# Fitting a minibinder to a strand, a helix and their loops

This site on a metallophosphoesterase family protein from Paenibacillus poses a mixed chemical problem. A strand offers backbone hydrogen bonds, while the neighbouring helix and loops set greasy side chains beside charged ones. Any polar group a binder buries there gives up water and needs a replacement partner.

Target sequence: MHDIAVLSDIHSNRHALEAVLRDIDARGIRTVVNLGDSLFGPIDPAGTAELLMQRPDMIHIRGNCDRYLLQDDMDSPTFRHAKPLLGNEALRWIASLPSKPPFVPGARTTPTPSATGGQ

Starting 73-residue minibinder: MRLFLALIFRPDEEPDETPERLRARLDSVLATLEISNPVVERESDDDDGRPRAILRDPDTGIIIEVVPYALRR

Backbone model:
């Protein structure tokens, strides 16, 4: 049994995200941390955002690349692909995310967030 | 404490069989989690169709199961 699931660097890969979430759910892991860099990528930004926004039970962190989507413009083929596919709801969701996790498992003291209930 | 760590290959890392690329991604994620000295305890054939590794952080006793996820089909 696993206490915490960690994923990161989805980069708009909705299909990999679906596989990860299926495996996490099948293992019964309740605390799930998404470390970010979720939507800035070439595959399916809108579908990825929809899936992640449907999981408010997960701890979502805004990554460095996610912040790019909050800019008005950027000279990047990935930006030109991904930004127009995201609606205001998804952009507000990105803007609402914390930029660092509420806990770090490897720290010498490992305070457990309320989601796990203990140490 | 036991972590399930999903490694998702980026789209520009299409050759997902290179151990060096997997290790670099793993090291980056572990650094974010402040797990600095992981020791490989087991590399196994996957029980669910994917290769996996079991790591341990000797500083904290945390066990990490690492599972890779490839690009979409």
């Amino acid at each position: 049994m696993h206490d915490i699931a960690v994923l990161s660097d989805i980069h708009s890969n909705r299909h990999a995200l679906e596989a990860v979430l299926r495996d996490i759910d099948a293992r019964g892991i309740r605390t799930v941390v998404n470390l970010g860099d979720s939507l800035f990528g070439p595959i399916d930004p809108a579908g990825t955002a929809e899936l992640l926004m449907q999981r408010p039970d997960m701890i979502h962190i805004r990554g460095n690349c996610d912040r790019y989507l909050l800019q008005d413009d950027m000279d990047s083929p990935t930006f030109r692909h991904a930004k127009p596919l995201l609606g205001n709801e998804a952009l507000r969701w990105i803007a609402s995310l914390p930029s660092k996790p509420p806990f770090v498992p490897g720290a010498r003291t490992t305070p457990t967030p309320s989601a796990t209930g203990g140490q | 404490m036991r972590l399930f760590l999903a490694l998702i290959f980026r789209p520009d890392e299409e050759p997902d069989e290179t151990p060096e690329r997997l290790r670099a991604r793993l090291d980056s994620v572990l650094a974010t989690l402040e797990i600095s000295n992981p020791v490989v305890e087991r590399e196994s054939d996957d029980d669910d169709g994917r290769p996996r590794a079991i790591l341990r952080d000797p500083d904290t006793g945390i066990i990490i199961e690492v599972v890779p996820y490839a690009l979409r089909r």

All structures and binding effects here are computed predictions, not experimental findings. Each design modifies the best one so far, called the parent. Residues belong to the binder unless marked as the target's.

## S36F and Y69F

Problem: Ser36 has no stable target contact. Tyr69 lies against target helix residues Ala19, Val20 and Asp23, hydrogen-bonding to the last. Are S36F and Y69F enhancing, neutral or detrimental?

Solution: Neutral, by prediction, so the parent stays. Phe69 keeps the packing without the hydrogen bond, suggesting the hydroxyl is dispensable.

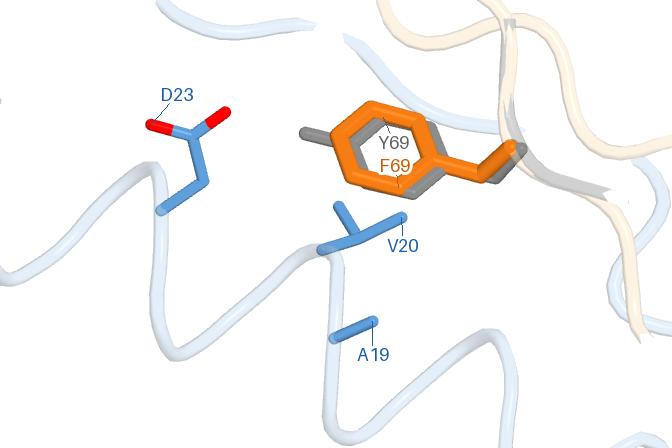
Y69F beside target Ala19, Val20 and Asp23, with the old side chain gray, the new orange and the target's residues blue. Here and below, any dashes link polar atoms that lie close in one sampled model; the text follows the consensus of the predictions, so the two can differ.

## R2L, L5I and E34R

Problem: In the first strand, Arg2 contacts target His2 and Asp3, and Leu5 grazes target Val6. Loop residue Glu34 meets target Val104 and Gly106. Is binding better or worse after R2L, L5I and E34R?

Solution: Neither; it is predicted to be similar. Several contacts with target His2 disappear, but Leu2 still makes backbone hydrogen bonds, which may suffice.

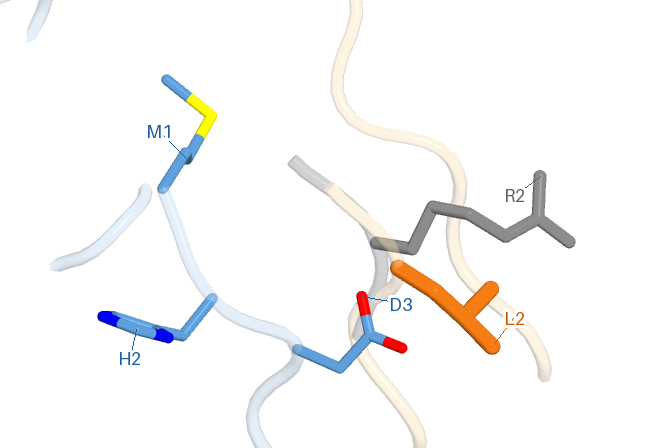
R2L beside target Met1, His2 and Asp3.

## L5I and D47P

Problem: Leu5 only brushes target Val6, and loop residue Asp47 has no lasting target partner. Should L5I with D47P keep, gain or lose binding?

Solution: It is expected to keep it. Both positions remain peripheral, which probably explains why.

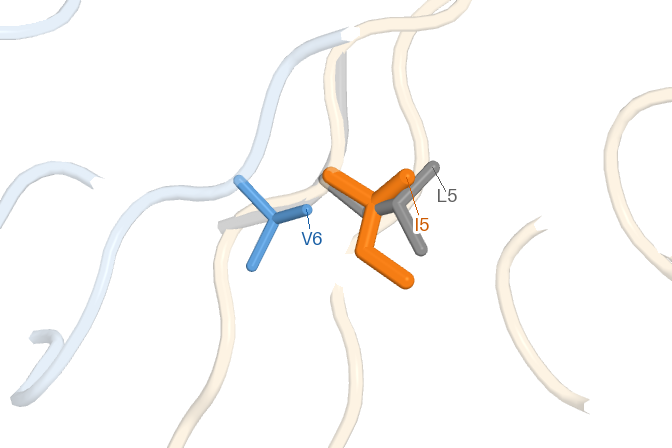
L5I beside target Val6.

## R2H and Y69S

Problem: Arg2 adjoins target His2 and Asp3, while Tyr69, on the fourth strand, covers the target helix. Would R2H with Y69S be an upgrade?

Solution: No, a predicted downgrade. The binder's new histidine retains backbone pairing, but Ser69 loses the helix contacts, the likelier cause.

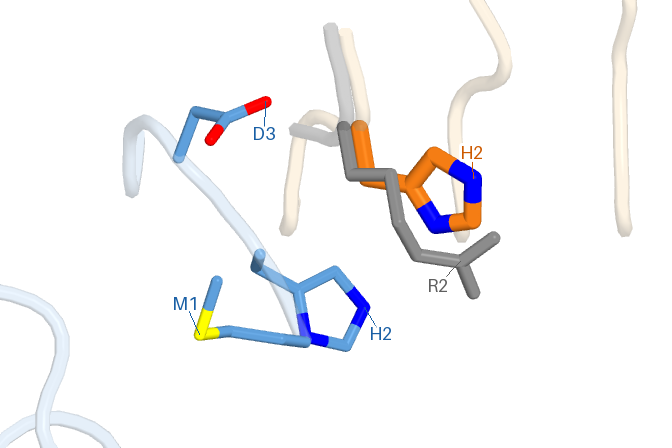
R2H beside target Met1, His2 and Asp3.

## D16A, S36P and R72P

Problem: Of loop residues Asp16, Ser36 and Arg72, only the arginine consistently touches the target, at its His15. Do D16A, S36P and R72P make binding weaker or stronger?

Solution: Stronger, by prediction, and this design becomes the parent. None of the new residues holds the target, so contacts do not explain the gain. The prolines might stiffen their loops.

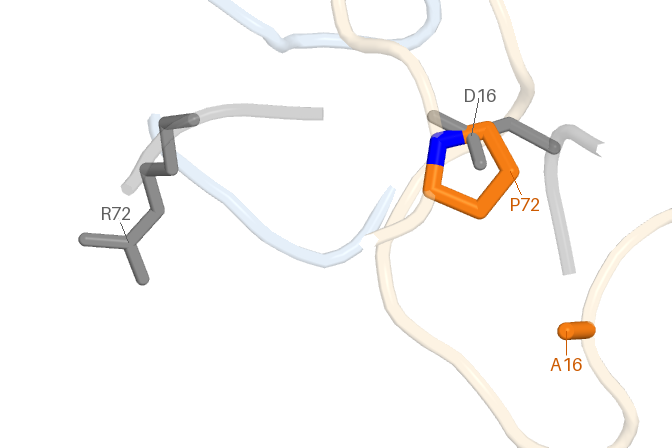
R72P and D16A, with the old binder laid onto the new pose and no target residue near enough to draw.

## M1I, L3A and E34S

Problem: Met1 and Leu3 both touch target Ile4 and Pro105, and Glu34 meets target Val104, Gly106 and Ala107. Do M1I, L3A and E34S sacrifice binding strength?

Solution: Yes, predicted strength falls. All three positions lose packing, and Leu33 loses its backbone hydrogen bond to target Gly106. A looser grip on that target loop is a plausible cause.

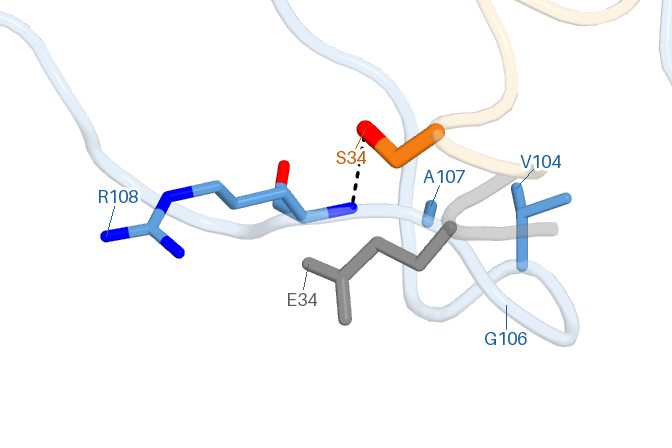
E34S beside target Val104, Gly106, Ala107 and Arg108.

## L5E, E34P and D59S

Problem: Leu5 skims target Val6, Glu34 rests on the target loop around Gly106, and Asp59 has no regular target contact. How would you classify L5E, E34P and D59S?

Solution: Strongly detrimental in the prediction, with no reliable pose to inspect. A new charge in the strand or a proline beside Leu33 could disturb the fold.

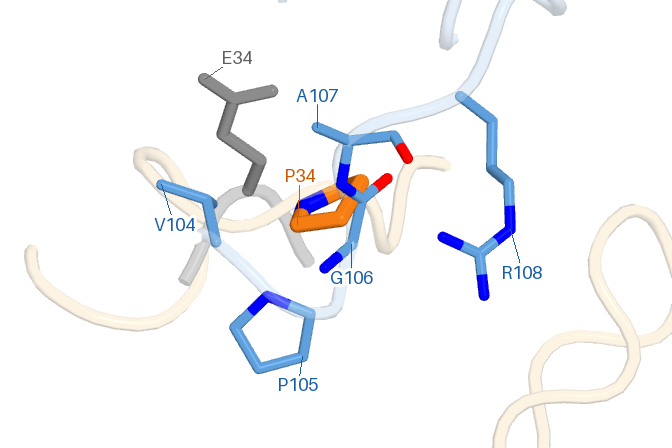
E34P laid onto the parent's pose, beside target Val104 through Arg108.

## F4V, L33F and I62L

Problem: Phe4 nestles among target His2, Ala5, Ile24, Arg27 and Ile29. Helix residue Leu33 and strand residue Ile62 share target Pro105. Is binding better or worse after F4V, L33F and I62L?

Solution: Worse, as modelled. Val4 keeps its backbone bonds but packs only against target Ile29, while Phe33 lacks the bond to target Gly106. Either loss could matter.

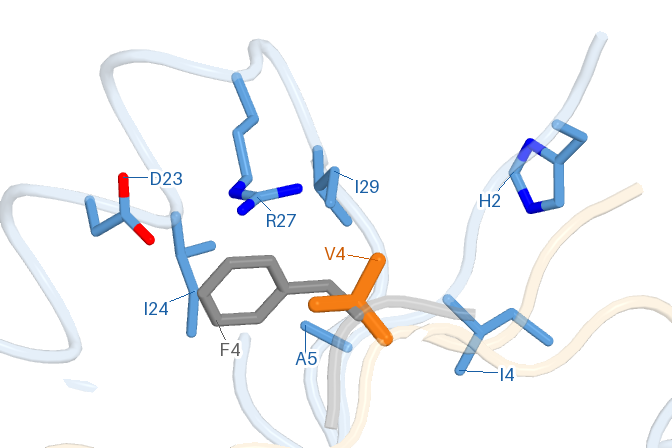
F4V among target residues including Ala5, Ile24, Arg27 and Ile29.

## E34L and A70N

Problem: Glu34 leans on target Val104, Gly106 and Ala107, and loop residue Ala70 grazes target Asn13 and Ala16. Should E34L with A70N keep, gain or lose binding?

Solution: Binding is expected to hold. Both replacements keep the same neighbours, suggesting that position 34 needs no negative charge.

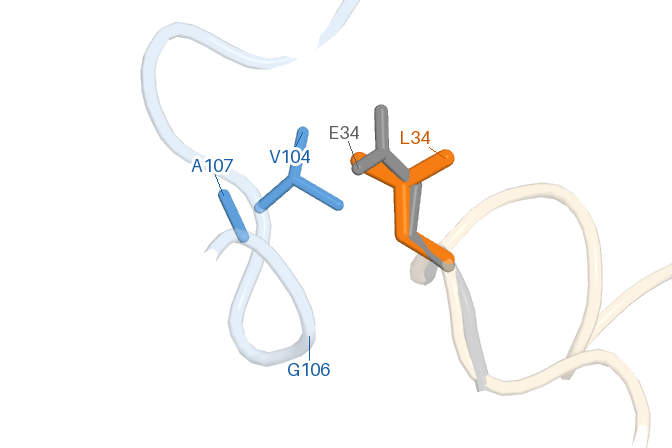
E34L beside target Val104, Gly106 and Ala107.

## E13Y, R50A and Y69S

Problem: Loop residue Glu13 touches target Pro42. Arg50, on the third strand, forms a salt bridge with target Asp23, which Tyr69 also holds. Would E13Y, R50A and Y69S be an upgrade?

Solution: No, a large predicted downgrade. Tyr13 still reaches target Pro42, but Ala50 and Ser69 both release the target helix, probably the main cost.

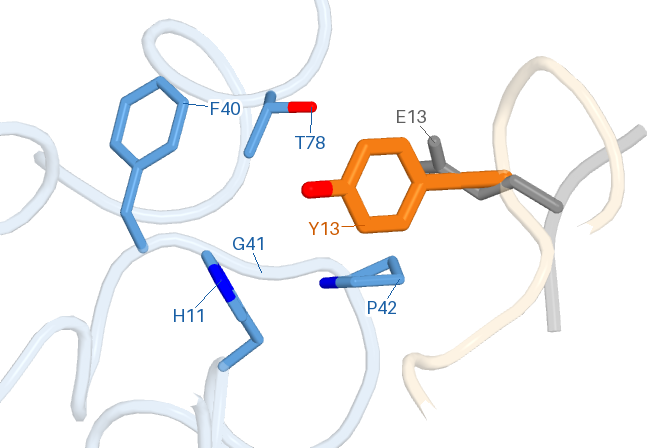
E13Y near target residues including His11, Phe40 and Pro42.

## E13K, I62T and Y69K

Problem: Glu13 meets target Pro42, Ile62 meets target Pro105, and Tyr69 covers the target helix. Is binding weaker or stronger with E13K, I62T and Y69K?

Solution: Weaker, the prediction says. Lys69 gains a salt bridge to target Asp23 as Arg50 loses its own, and positions 13 and 62 leave their target prolines. Trading bridges apparently cannot repay the lost packing.

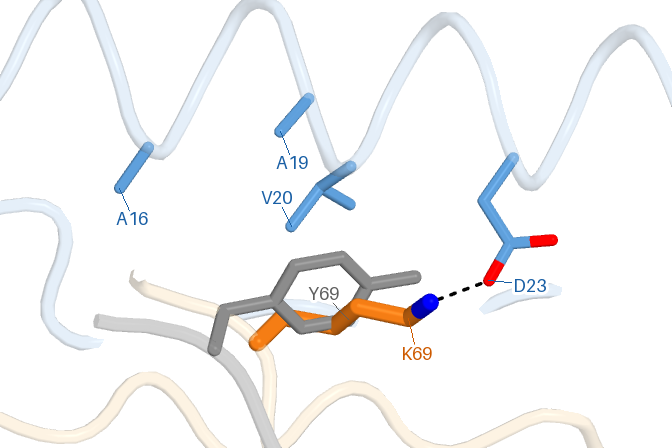
Y69K beside target Ala16, Ala19, Val20 and Asp23.

## N37A and Y69R

Problem: Loop residue Asn37 has no settled target contact, while Tyr69 spans target Ala19, Val20 and Asp23. Do N37A and Y69R sacrifice strength?

Solution: Yes, predicted strength drops sharply. Arg69 forms a salt bridge with target Asp23 but misses target Ala19, and the binder's first two residues lose contacts. Charge seems a poor substitute for a ring on this partly hydrophobic patch.

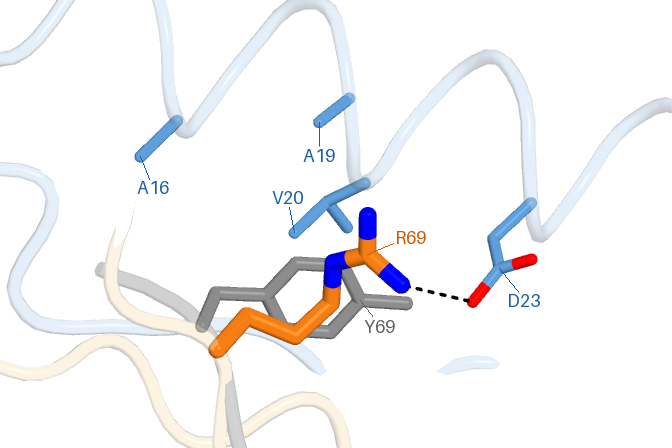
Y69R beside target Ala16, Ala19, Val20 and Asp23.

## I8R, L33R and N37D

Problem: Strand residue Ile8 sits against target Ile10, Ala16 and Val20, and Leu33 against target Val6 and Pro105. Asn37 lacks a target partner. Are I8R, L33R and N37D enhancing, neutral or detrimental?

Solution: Severely detrimental, as computed, and no dependable pose emerges. Putting two arginines into greasy surroundings is the likely problem.

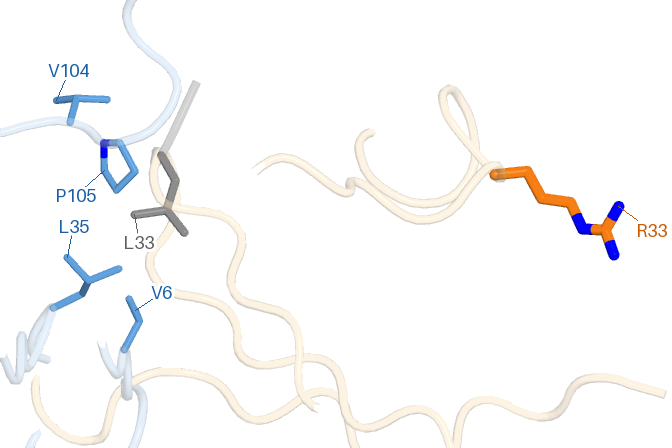
L33R laid onto the parent's pose, beside target Val6, Leu35, Val104 and Pro105.

## E34Q, R52H and A70H

Problem: Glu34 touches the target's Gly106 loop, Arg52 sits near the like-charged target Arg27, and Ala70 brushes target Asn13 and Ala16. Is binding better or worse after E34Q, R52H and A70H?

Solution: Neither; modelled binding is similar. Gln34 keeps the loop contacts, and neither histidine engages the target. Any repulsion between the arginines appears minor.

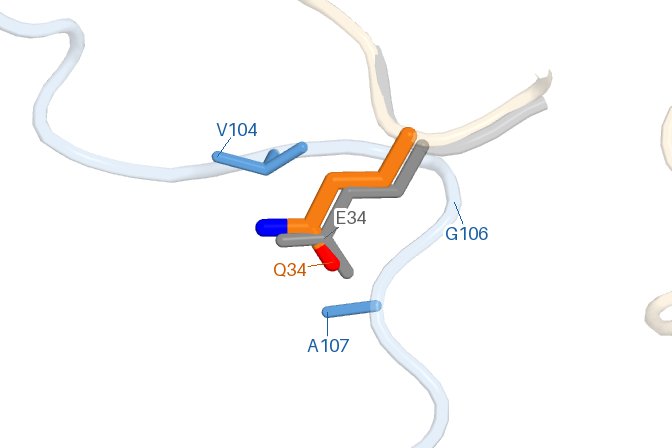
E34Q beside target Val104, Gly106 and Ala107.

## F4M and L33K

Problem: Phe4 sits between the target's strand and helix, and Leu33 covers target Val6 and Pro105. Should F4M with L33K keep, gain or lose binding?

Solution: A large loss is expected. Met4 keeps the ring's partners, but the pose shifts and Lys33 pairs with target Asp9 and Asp37 instead. Abandoning the hydrophobic patch probably outweighs those salt bridges.

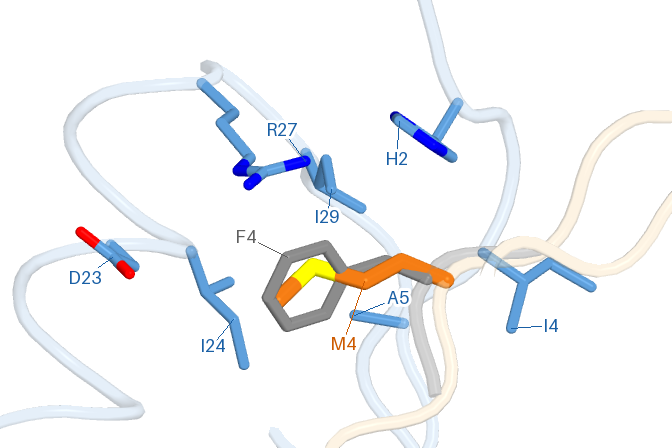
F4M among target residues including Ala5, Ile24, Arg27 and Ile29.

## L3I and E34G

Problem: Strand residue Leu3 contacts target Ile4 and Pro105, and Glu34 lies along the target's Gly106 loop. Would L3I with E34G be an upgrade?

Solution: Yes, a predicted upgrade, and the new parent. Ile3 packs against target Val6 and Pro105, while Gly34 only skims the loop. Arg10 gains a hydrogen bond to target His11, and Arg25 reaches target Asp9. Isoleucine's liking for strands or glycine's flexibility may improve the fit.

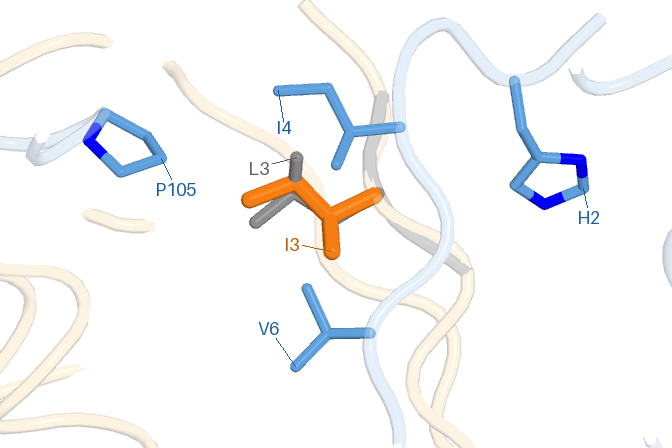
L3I beside target His2, Ile4, Val6 and Pro105.

## L5V and I8V

Problem: Leu5 grazes target Val6, while Ile8 presses on target Ile10, Ala16 and Val20. Do L5V and I8V make binding weaker or stronger?

Solution: Weaker, by prediction. Val8 hardly reaches those partners, and Ile3 loses target Val6. Valine is probably too short for position 8.

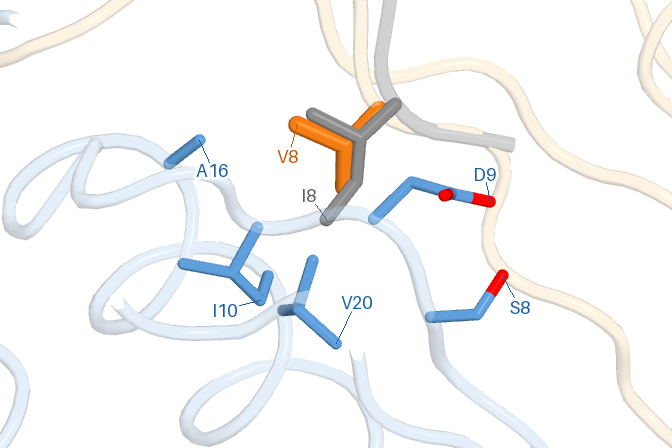
I8V near target residues including Ile10, Ala16 and Val20.

## What this target wants

The best design carries L3I, D16A, E34G, S36P and R72P. Its interface is confidently modelled, and it is predicted to bind better than the start.

Final sequence: MRIFLALIFRPDEEPAETPERLRARLDSVLATLGIPNPVVERESDDDDGRPRAILRDPDTGIIIEVVPYALPR

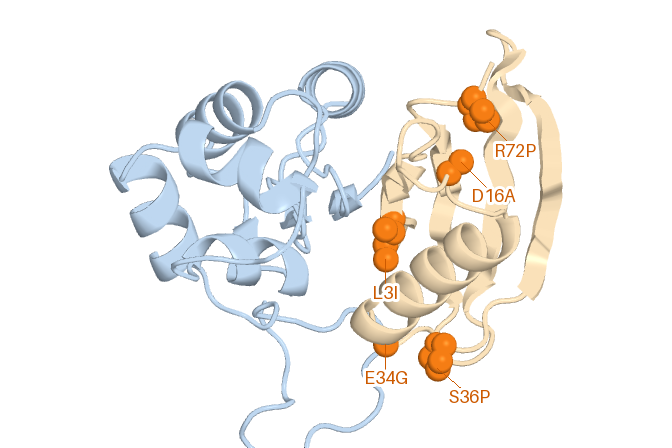
The final complex, with the target pale blue, the binder pale orange and side chains that differ from the start as orange spheres.

The predictions favor a first strand whose residues 2, 4 and 6 pair with the target's backbone, surrounded by hydrophobic packing. Because the changes come in groups, individual preferences are inferences: isoleucine at 3 and 8, a bulky residue such as phenylalanine at 4, leucine at 33 and an aromatic ring at 69. Ile62 against target Pro105 and Arg50 against target Asp23 also look worth keeping.

Position 34 accepts varied side chains, and prolines suit loop positions 36 and 72. The predictions disfavor shrinking residues 3, 4, 8 or 69, and placing positive charge at 8, 33 or 69, even where a salt bridge forms.